Engineer: The target is the crossover junction endodeoxyribonuclease RusA from a Planctomycetota bacterium: MIELDLPYPPSINNYYGYSKRGVYIKSHGRQYRIDVFNLLRELDIQIMQGKLSVDVDLYPPDKRRRDIDNPMKCLLDALEHGGAYVNDSQIYKLVIEKKEKVVGGKCLVRIRSLIN

The starting design is a 94-residue minibinder: SEYRKILLEYYKRAGQVLLLKLLEEMKDPKAKRLIKEFLKNLDKQSGKDLLKFAKKIKREFPDMSPDAEEYYDELKDAAKEFIEEEEKEAEENQ

Computed backbone of the complex, before any changes:
């Protein structure tokens, strides 16, 4: 099992942009991908193979109303590009819990293999 | 710089992930073998090597599924950004 203490993910509007060519990643989104990668590198995390279970504790940065699933596309995308796993299709169980506000926000991510 | 080293490592990891996605999606055994072999040597590959390899796979195996096409396009884009950062590093070391 790996455990990651990450910044709160950007909103989808700050992560992706849209152009005539289609969807692209904004600079804030690219920076989040790099920040997630750097943590995975510092922890020497190897790319996890096979079926996975993911638990996410979201600690929002303020009292604004937020959909619980809004940060998940950005978080799971960043974990994928950073090499925690190859594809979020490997995730067979996802548990999300919204926690109390924390100055600056954060999220705690736990990833484990579903063996057998 | 230290930051630039992290960026270069990031693009290599992103390329690794995209190659693994392409490997899973490609059905031709020859394509799979070529991708596996390139992955074994990834640590030695430059952004130009990655771009050339991506184009080689598309040229030799043009009948890609829509998902494979998407991974191929993403891989090209990642390789171009990797090349740009390598060029910036070279300029820093002059």
């Amino acid at each position: 099992m790996i455990e990651l203490d990450l910044p709160y993910p950007p909103s989808i509007n700050n992560y992706y942009g849209y152009s005539k060519r289609g969807v692209y990643i904004k600079s804030h989104g690219r920076q989040y991908r790099i920040d997630v990668f750097n943590l995975l590198r510092e922890l020497d995390i190897q790319i996890m193979q096979g079926k996975l279970s993911v638990d996410v504790d979201l600690y929002p940065p303020d009292k604004r109303r937020r959909d619980i699933d809004n940060p998940m596309k950005c978080l799971l995308d960043a974990l994928e590009h950073g090499g925690a796993y190859v594809n979020d299709s490997q995730i067979y169980k996802l548990v999300i819990e919204k926690k109390e506000k924390v100055v600056g926000g954060k999220c705690l991510v736990r990833i484990r293999s579903l063996i057998n | 710089s230290e930051y630039r080293k992290i960026l270069l490592e990031y693009y290599k990891r992103a390329g690794q992930v995209l190659l693994l996605k392409l490997l899973e999606e490609m059905k031709d055994p020859k394509a799979k073998r070529l991708i596996k072999e390139f992955l074994k040597n990834l640590d030695k590959q430059s952004g130009k090597d990655l771009l050339k390899f991506a184009k080689k796979i598309k040229r030799e195996f043009p009948d890609m599924s829509p998902d494979a096409e998407e991974y191929y396009d993403e891989l090209k884009d990642a390789a171009k950004e990797f090349i740009e950062e390598e060029e910036k590093e070279a300029e820093e070391n002059q």

What does the site look like?

Analyst: The binder's first helix lies along target Gln31, Arg33, Ile34, Phe37, Asn38 and Arg41, and reaches Ile47 and the stretch from Glu80 to Val86. Its fourth helix meets target Arg30. All structures and outcomes here are computational predictions, judged at the interface, with nothing measured.

Engineer: Call the best design so far the template. The first trial swaps binder alanine 14 to glutamate, in the first helix, where Ala14 only grazes target His81. Should I expect binding to stay intact, or change?

Analyst: Expect a change for the better. Glu14 forms a salt bridge with target Arg33 and hydrogen-bonds to His81 while resting against it, though binder Val17 loses touch with target Glu80. A longer, polar side chain probably suits these polar neighbours. This becomes the template.

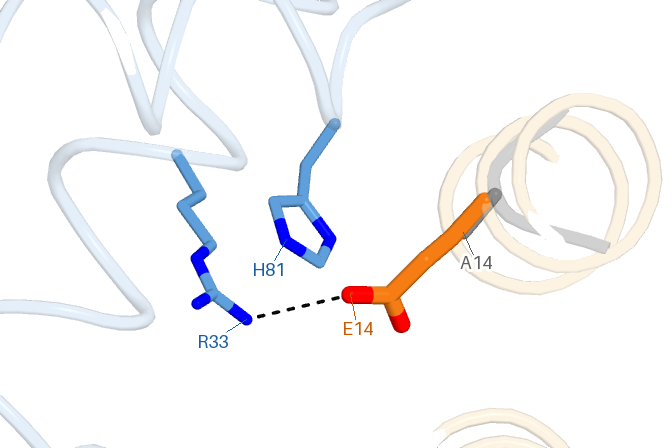
Alanine 14 to glutamate near target Arg33 and His81, with the old side chain gray, the new one orange and target residues blue. Only one of the repeated predictions is pictured each time, with dashes for its possible hydrogen bonds; only those that persist from model to model count as bonds in the text.

Engineer: In the same helix, Tyr11 brushes target Arg30. How does tyrosine 11 to glutamate fare against the template?

Analyst: It is predicted to fare better, and is carried forward. Glu11 makes a salt bridge with Arg30, and that charge pairing is the likely benefit. The gain comes despite binder Glu14 losing its bridge to target Arg33, and binder Tyr71 its hydrogen bond to target Asn87.

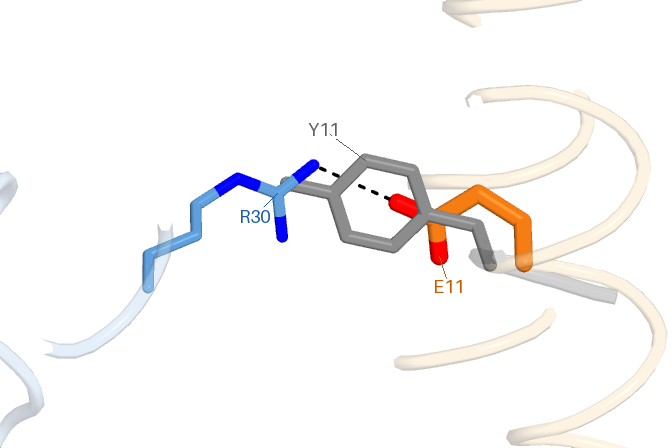
Tyrosine 11 to glutamate, with target Arg30.

Engineer: Now isoleucine 6 to leucine, tyrosine 10 to phenylalanine and glutamate 85 to glutamine. Ile6 touches target Asn38, Tyr10 covers Arg33, Ile34 and Phe37, and Glu85, in the fourth helix, skims Arg30. Predict the consequence for engagement.

Analyst: Probably stronger engagement, and all three swaps join the template. Leu6 reaches target Ile34, Phe37 and Arg41 as well as Asn38, while Phe10 and Gln85 keep their predecessors' contacts. Binder Glu81 also settles against target Arg30. Fuller hydrophobic packing is a plausible reason, but no single swap can take the credit.

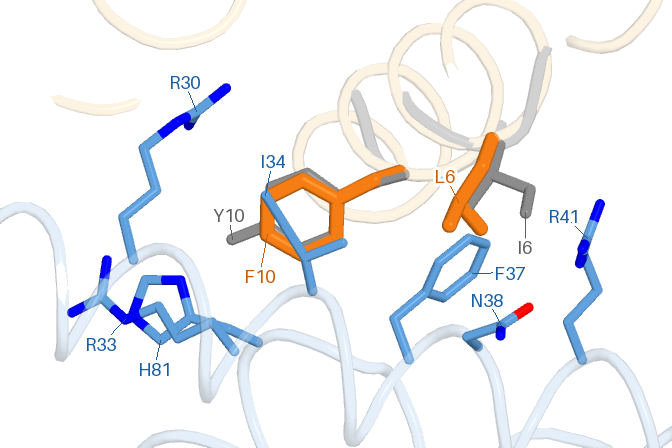
Tyrosine 10 to phenylalanine and isoleucine 6 to leucine, with target Arg33, Ile34, Phe37, Asn38 and Arg41.

Engineer: Aspartate 67 to asparagine, aspartate 73 to lysine and lysine 88 to leucine all fall in the fourth helix, without lasting target contact. Gain, loss or no change?

Analyst: Essentially no predicted change, so the template stays. The new residues also stay clear of the target, which probably explains why their charges matter little.

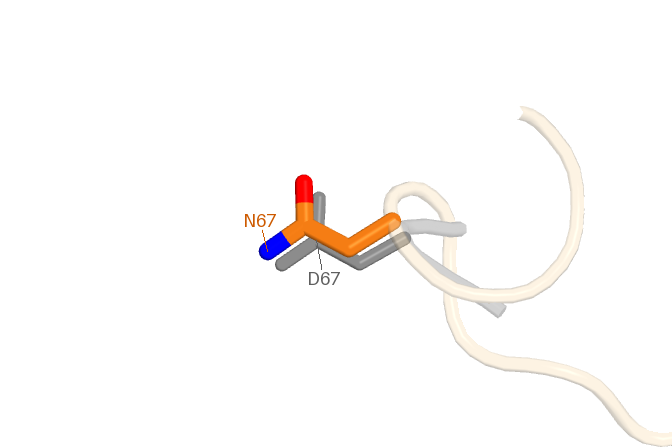
Aspartate 67 to asparagine, with no target residue close enough to draw.

Engineer: Binder Gln45 sits in a loop with no stable hold on the target. Should I expect glutamine 45 to lysine to alter binding?

Analyst: Expect binding to stay about the same. Lys45 finds no partner either, and the template stands.

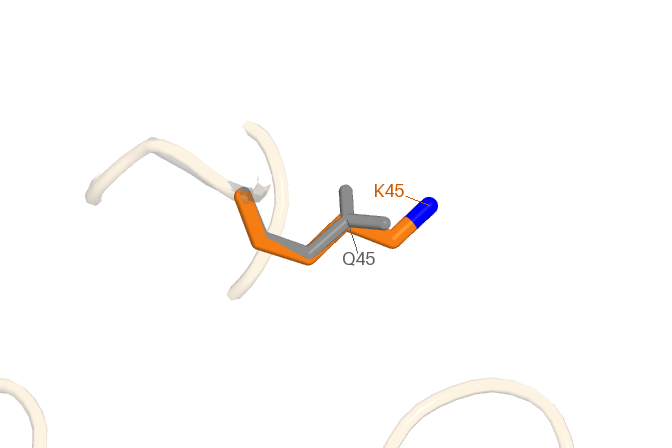
Glutamine 45 to lysine, with no target residue within drawing range.

Engineer: How does glutamine 85 to leucine compare? Gln85 only just reaches target Arg30.

Analyst: It fares worse in the prediction and is dropped. Leu85 has no lasting contact, binder Glu81 loses its packing and salt bridge with Arg30, and binder Glu14 no longer rests on target His81. A polar residue may suit this charged edge better, though that is an inference.

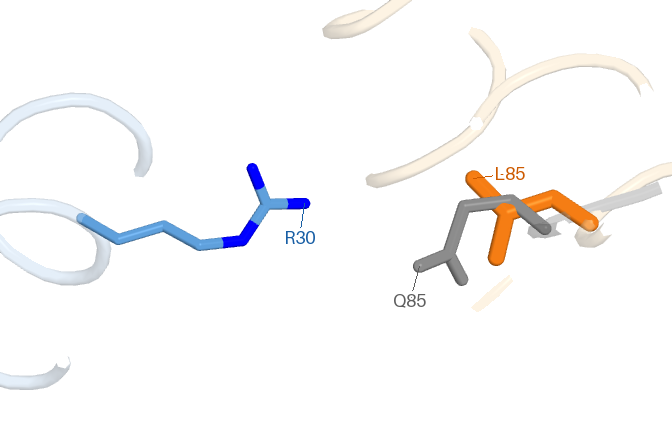
Glutamine 85 to leucine, with target Arg30.

Engineer: Take glutamate 9 to isoleucine, glutamate 11 to alanine and glutamate 81 to glutamine. Glu9 touches target Phe37 and pairs with Arg41, while Glu11 and Glu81 both pair with Arg30. What do you predict?

Analyst: Probably weaker engagement, so the template holds. Ile9 lies against Phe37 and Arg41 but cannot form a salt bridge, and Ala11 and Gln81 let go of Arg30. Removing the acids that face these arginines is the likely cost, though their shares cannot be separated.

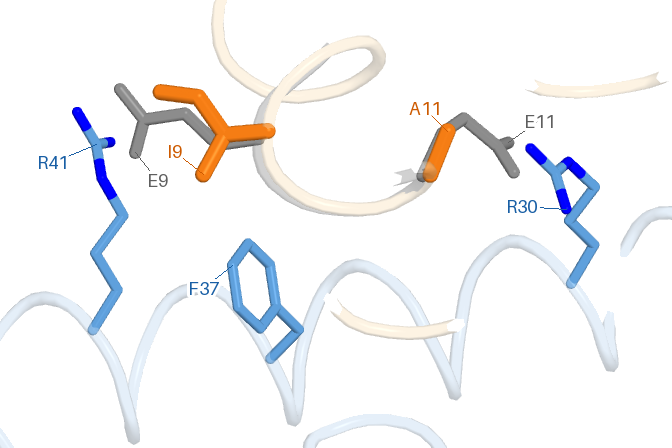
Glutamate 9 to isoleucine and glutamate 11 to alanine, with target Arg30, Phe37 and Arg41.

Engineer: Farther along the first helix, Leu20 rests on target Val86. Gain, loss or no change from leucine 20 to tryptophan?

Analyst: A predicted loss, and it is not kept. Trp20 still meets Val86 but adds no partner, and binder Glu81 packs less against target Arg30. The bulky ring may fit poorly, but the contacts give no clear explanation.

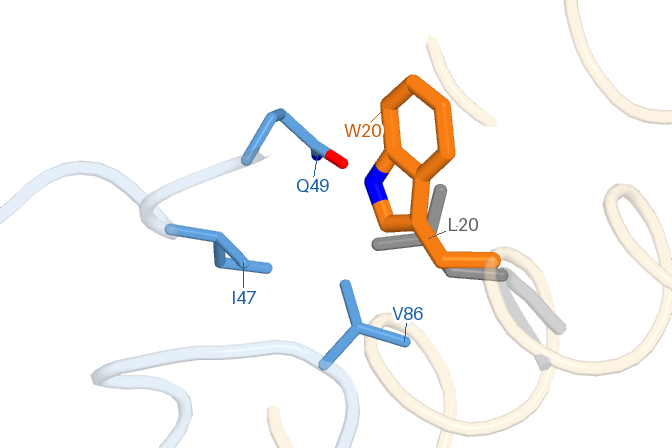
Leucine 20 to tryptophan, with target Ile47, Gln49 and Val86.

Engineer: Binder Leu34 and Lys44, in the second helix, and Ala79, in the fourth, make no regular target contact. Should leucine 34 to glutamine, lysine 44 to glycine and alanine 79 to serine change binding?

Analyst: They are expected to leave it intact, and the template is unchanged. None of the replacements engages the target. Binder Leu20 picks up target Ile47, with no evident benefit.

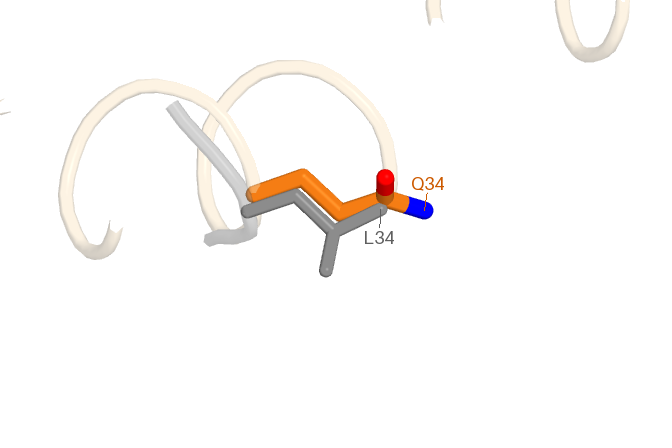
Leucine 34 to glutamine, with no target residue near enough to show.

Engineer: Consider phenylalanine 10 to serine, glutamate 14 to serine and lysine 21 to asparagine. Phe10 covers target Arg33, Ile34 and Phe37, Glu14 bonds to His81, and Lys21 touches Val86 and pairs with Glu80. How does that variant fare?

Analyst: Far worse, by prediction, and it is set aside. Ser10 retains only Phe37, while Ser14 still hydrogen-bonds to His81. Asn21 trades the salt bridge for hydrogen bonds to Asn87 and the Val86 backbone. Binder Glu11 also loses target Arg30. The smaller side chains probably give up more packing and charge pairing than hydrogen bonds can repay.

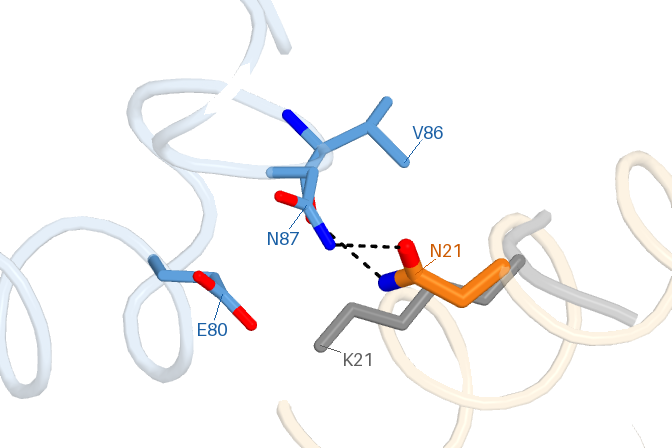
Lysine 21 to asparagine, with target Glu80, Val86 and Asn87.

Engineer: Predict the effect of phenylalanine 10 to leucine, glutamate 11 to aspartate and glutamate 81 to arginine. Phe10 spans target Arg33, Ile34 and Phe37, and both glutamates bridge to Arg30.

Analyst: Probably weaker engagement, so the template remains. Leu10 keeps Ile34 and Phe37 but misses Arg33, and neither Asp11 nor Arg81 holds Arg30. Aspartate retains the charge, so it may simply be too short. Any of these swaps could contribute.

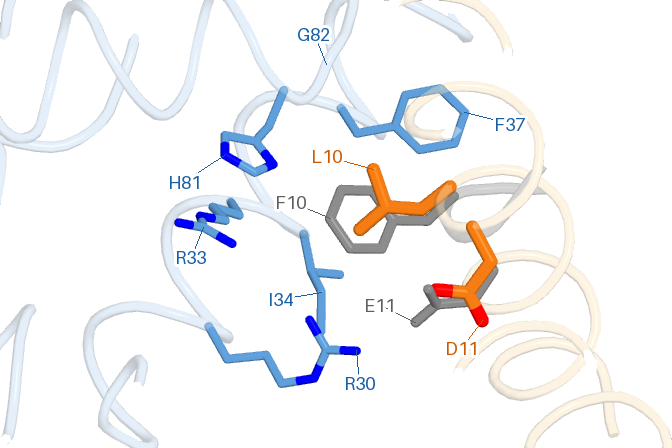
Phenylalanine 10 to leucine and glutamate 11 to aspartate, with target Arg30, Arg33, Ile34 and Phe37.

Engineer: Next come leucine 6 to valine, arginine 13 to leucine and glutamate 81 to arginine. Leu6 touches target Ile34, Phe37, Asn38 and Arg41. Arg13 lies against Phe37, Gly82 and Gly83, bonding to the Gly82 backbone, and Glu81 pairs with Arg30. Gain, loss or no change?

Analyst: A large predicted loss, so none is kept. Val6 loses Ile34 and Arg41, Leu13 keeps the packing but not the hydrogen bond, and Arg81 puts a positive charge near Arg30. Binder Tyr3 also loses its bond to target Gln31. Thinner packing and lost polar contacts may add up.

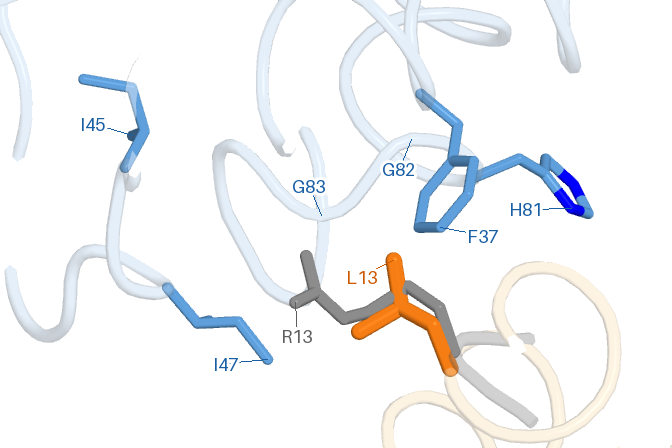
Arginine 13 to leucine, with target Phe37, Gly82 and Gly83.

Engineer: Should I expect leucine 8 to isoleucine, glutamate 14 to glutamine and aspartate 73 to lysine to change binding? Of these, only Glu14 holds the target, at His81.

Analyst: Expect it to stay roughly intact, with the same template. Ile8 makes no lasting contact, Lys73 comes near the like-charged target Arg21, and Gln14 merely grazes target Arg33 and His81. This suggests that position 14 can do without a negative charge or a firm hydrogen bond.

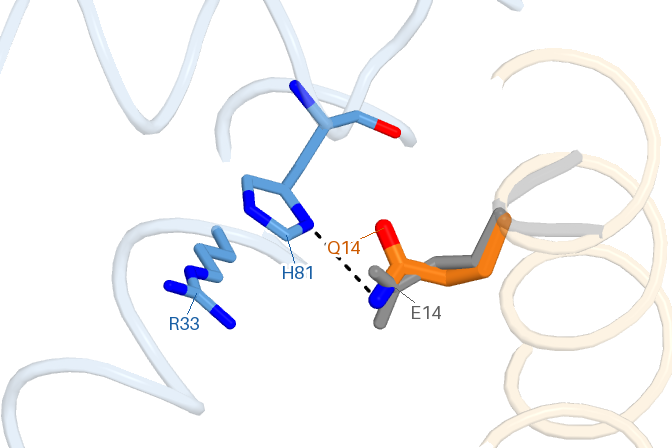
Glutamate 14 to glutamine, with target Arg33 and His81.

Engineer: How does glutamate 14 to phenylalanine fare, given that Glu14 leans on and hydrogen-bonds to target His81?

Analyst: It is predicted to fare far worse, and is discarded. Phe14 touches His81 without the hydrogen bond, and binder Arg13 shifts from target Gly82 toward Ile45 and Ile47. Since glutamine was tolerated, the likelier problem is a large nonpolar ring in a polar spot.

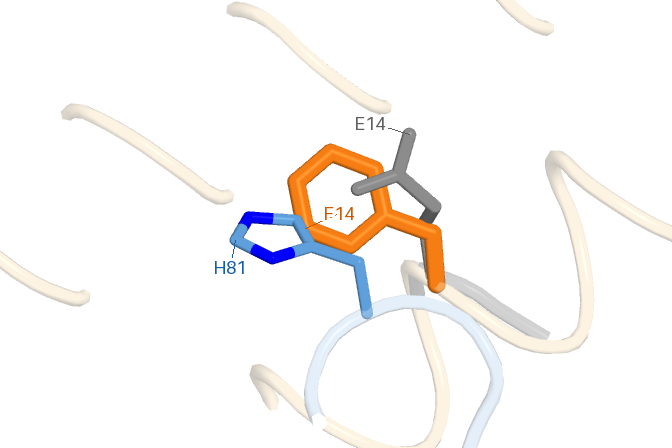
Glutamate 14 to phenylalanine, with target His81.

Engineer: Predict the consequence of glutamate 11 to proline, where Glu11 pairs with target Arg30.

Analyst: Probably much weaker engagement, so Glu11 stays. The salt bridge goes, binder Leu7 loses target Ile34, and binder Arg13 loses target Gly83. A new bridge from binder Glu2 to target Arg41 does not compensate. Proline lacks a backbone amide hydrogen and probably distorts this helix too.

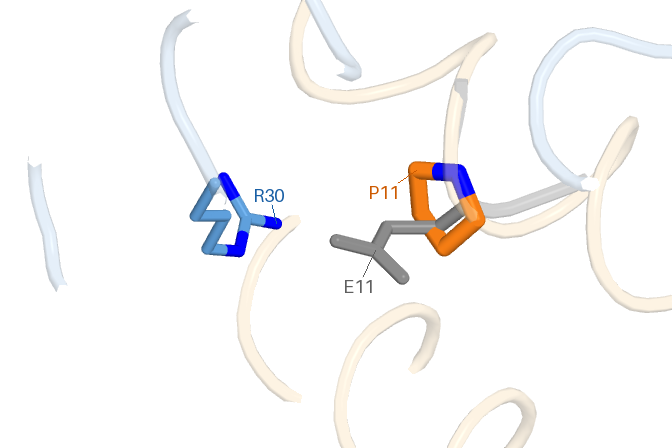
Glutamate 11 to proline, with target Arg30.

Engineer: Gain, loss or no change from glutamate 14 to histidine, again replacing the partner of target His81?

Analyst: No real change is predicted, and the template keeps Glu14. His14 preserves both the packing and the hydrogen bond with His81. Binder Arg13 reaches target Ile45 and Ile47 here too, so that contact is unlikely to explain the phenylalanine result. A ring seems acceptable if it is polar.

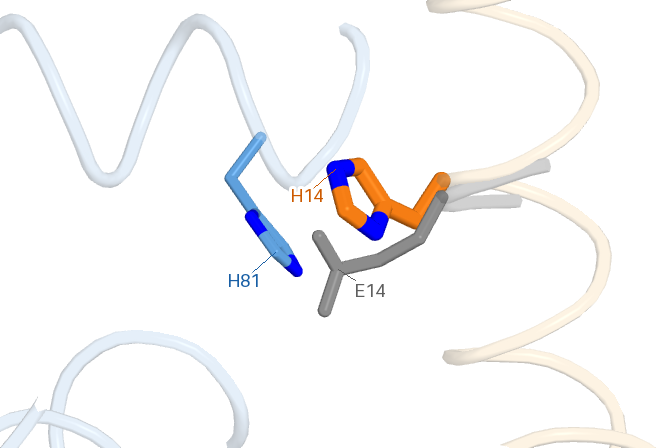
Glutamate 14 to histidine, with target His81.

Engineer: Tyr3 hydrogen-bonds to target Gln31, Glu14 to His81, and Val17 rests on Val86. Should tyrosine 3 to histidine, glutamate 14 to asparagine and valine 17 to asparagine leave binding intact?

Analyst: Expect a large change for the worse, leaving the template in place. The binder has no reliably predicted placement, so new contacts cannot be read. Asparagine is a poor helix former and removes a hydrophobic contact at 17, but the cause remains uncertain.

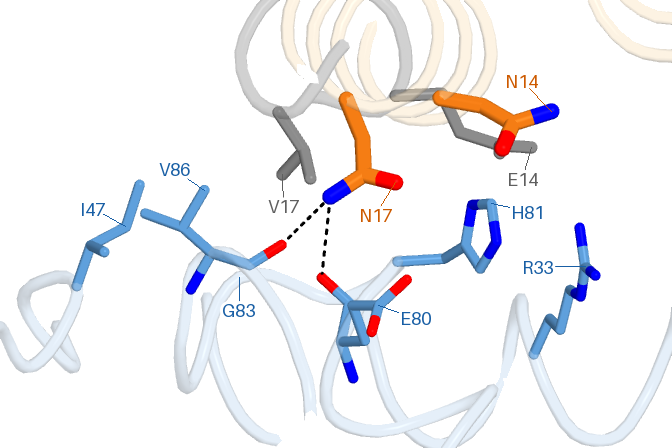
Valine 17 to asparagine and glutamate 14 to asparagine, with target Arg33, Glu80, His81 and Val86.

Engineer: Binder Glu81 lies against target Arg30 and forms a salt bridge with it. How does glutamate 81 to lysine fare?

Analyst: About equally in the prediction, so the template stays, even though Lys81 puts a like charge near Arg30. That bridge looks dispensable, perhaps because binder Glu11 still pairs with the arginine. The earlier losses involving position 81 therefore probably owe more to the accompanying swaps, and losing this bridge is unlikely to explain the Leu85 result alone.

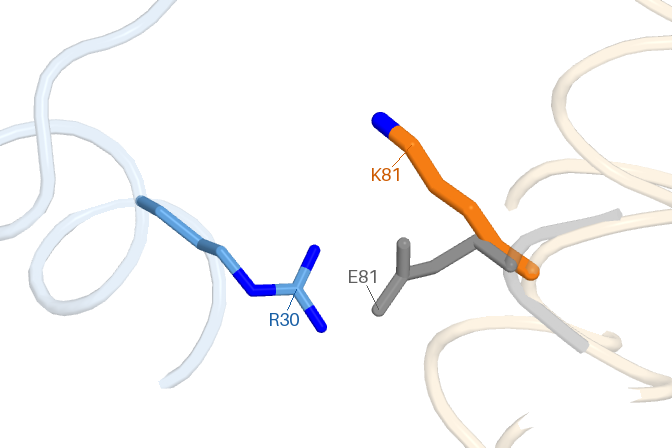
Glutamate 81 to lysine, with target Arg30.

Engineer: Which design comes out best overall?

Analyst: The template from the third trial, carrying Leu6, Phe10, Glu11, Glu14 and Gln85: SEYRKLLLEFEKREGQVLLLKLLEEMKDPKAKRLIKEFLKNLDKQSGKDLLKFAKKIKREFPDMSPDAEEYYDELKDAAKEFIEQEEKEAEENQ

It is predicted to bind far better than the start, with a confidently modelled interface.

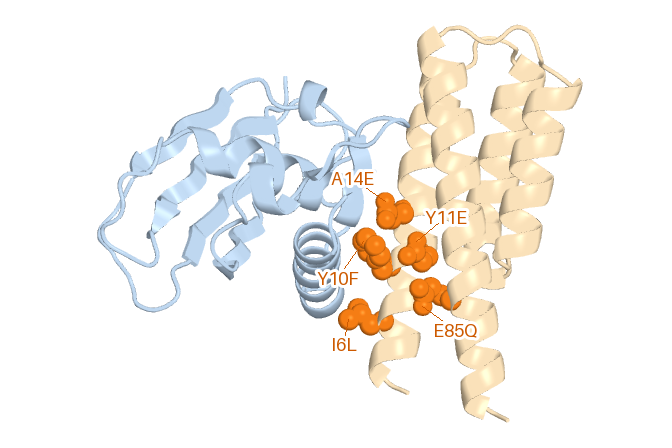
The final complex, target pale blue and binder pale orange, with side chains that differ from the start as orange spheres.

Engineer: What does this target want from a binder?

Analyst: The predictions favor an unbroken first helix that lays Leu6, Leu7 and Phe10 over the target's Ile34 and Phe37 patch, and Val17 and Leu20 on target Val86. Around these, they favor glutamate at 11 for target Arg30, and glutamate, histidine or glutamine at 14 beside target His81. Binder Tyr3, Glu9, Arg13 and Lys21 supply polar links to target Gln31, Arg41, Gly82 and Glu80, though none was changed alone.

Binder position 81 and the tested positions off the interface look tolerant. The predictions argue against proline at 11, phenylalanine at 14, tryptophan at 20 and leucine at 85 and, less certainly, against shrinking the side chains at 6, 10 and 11.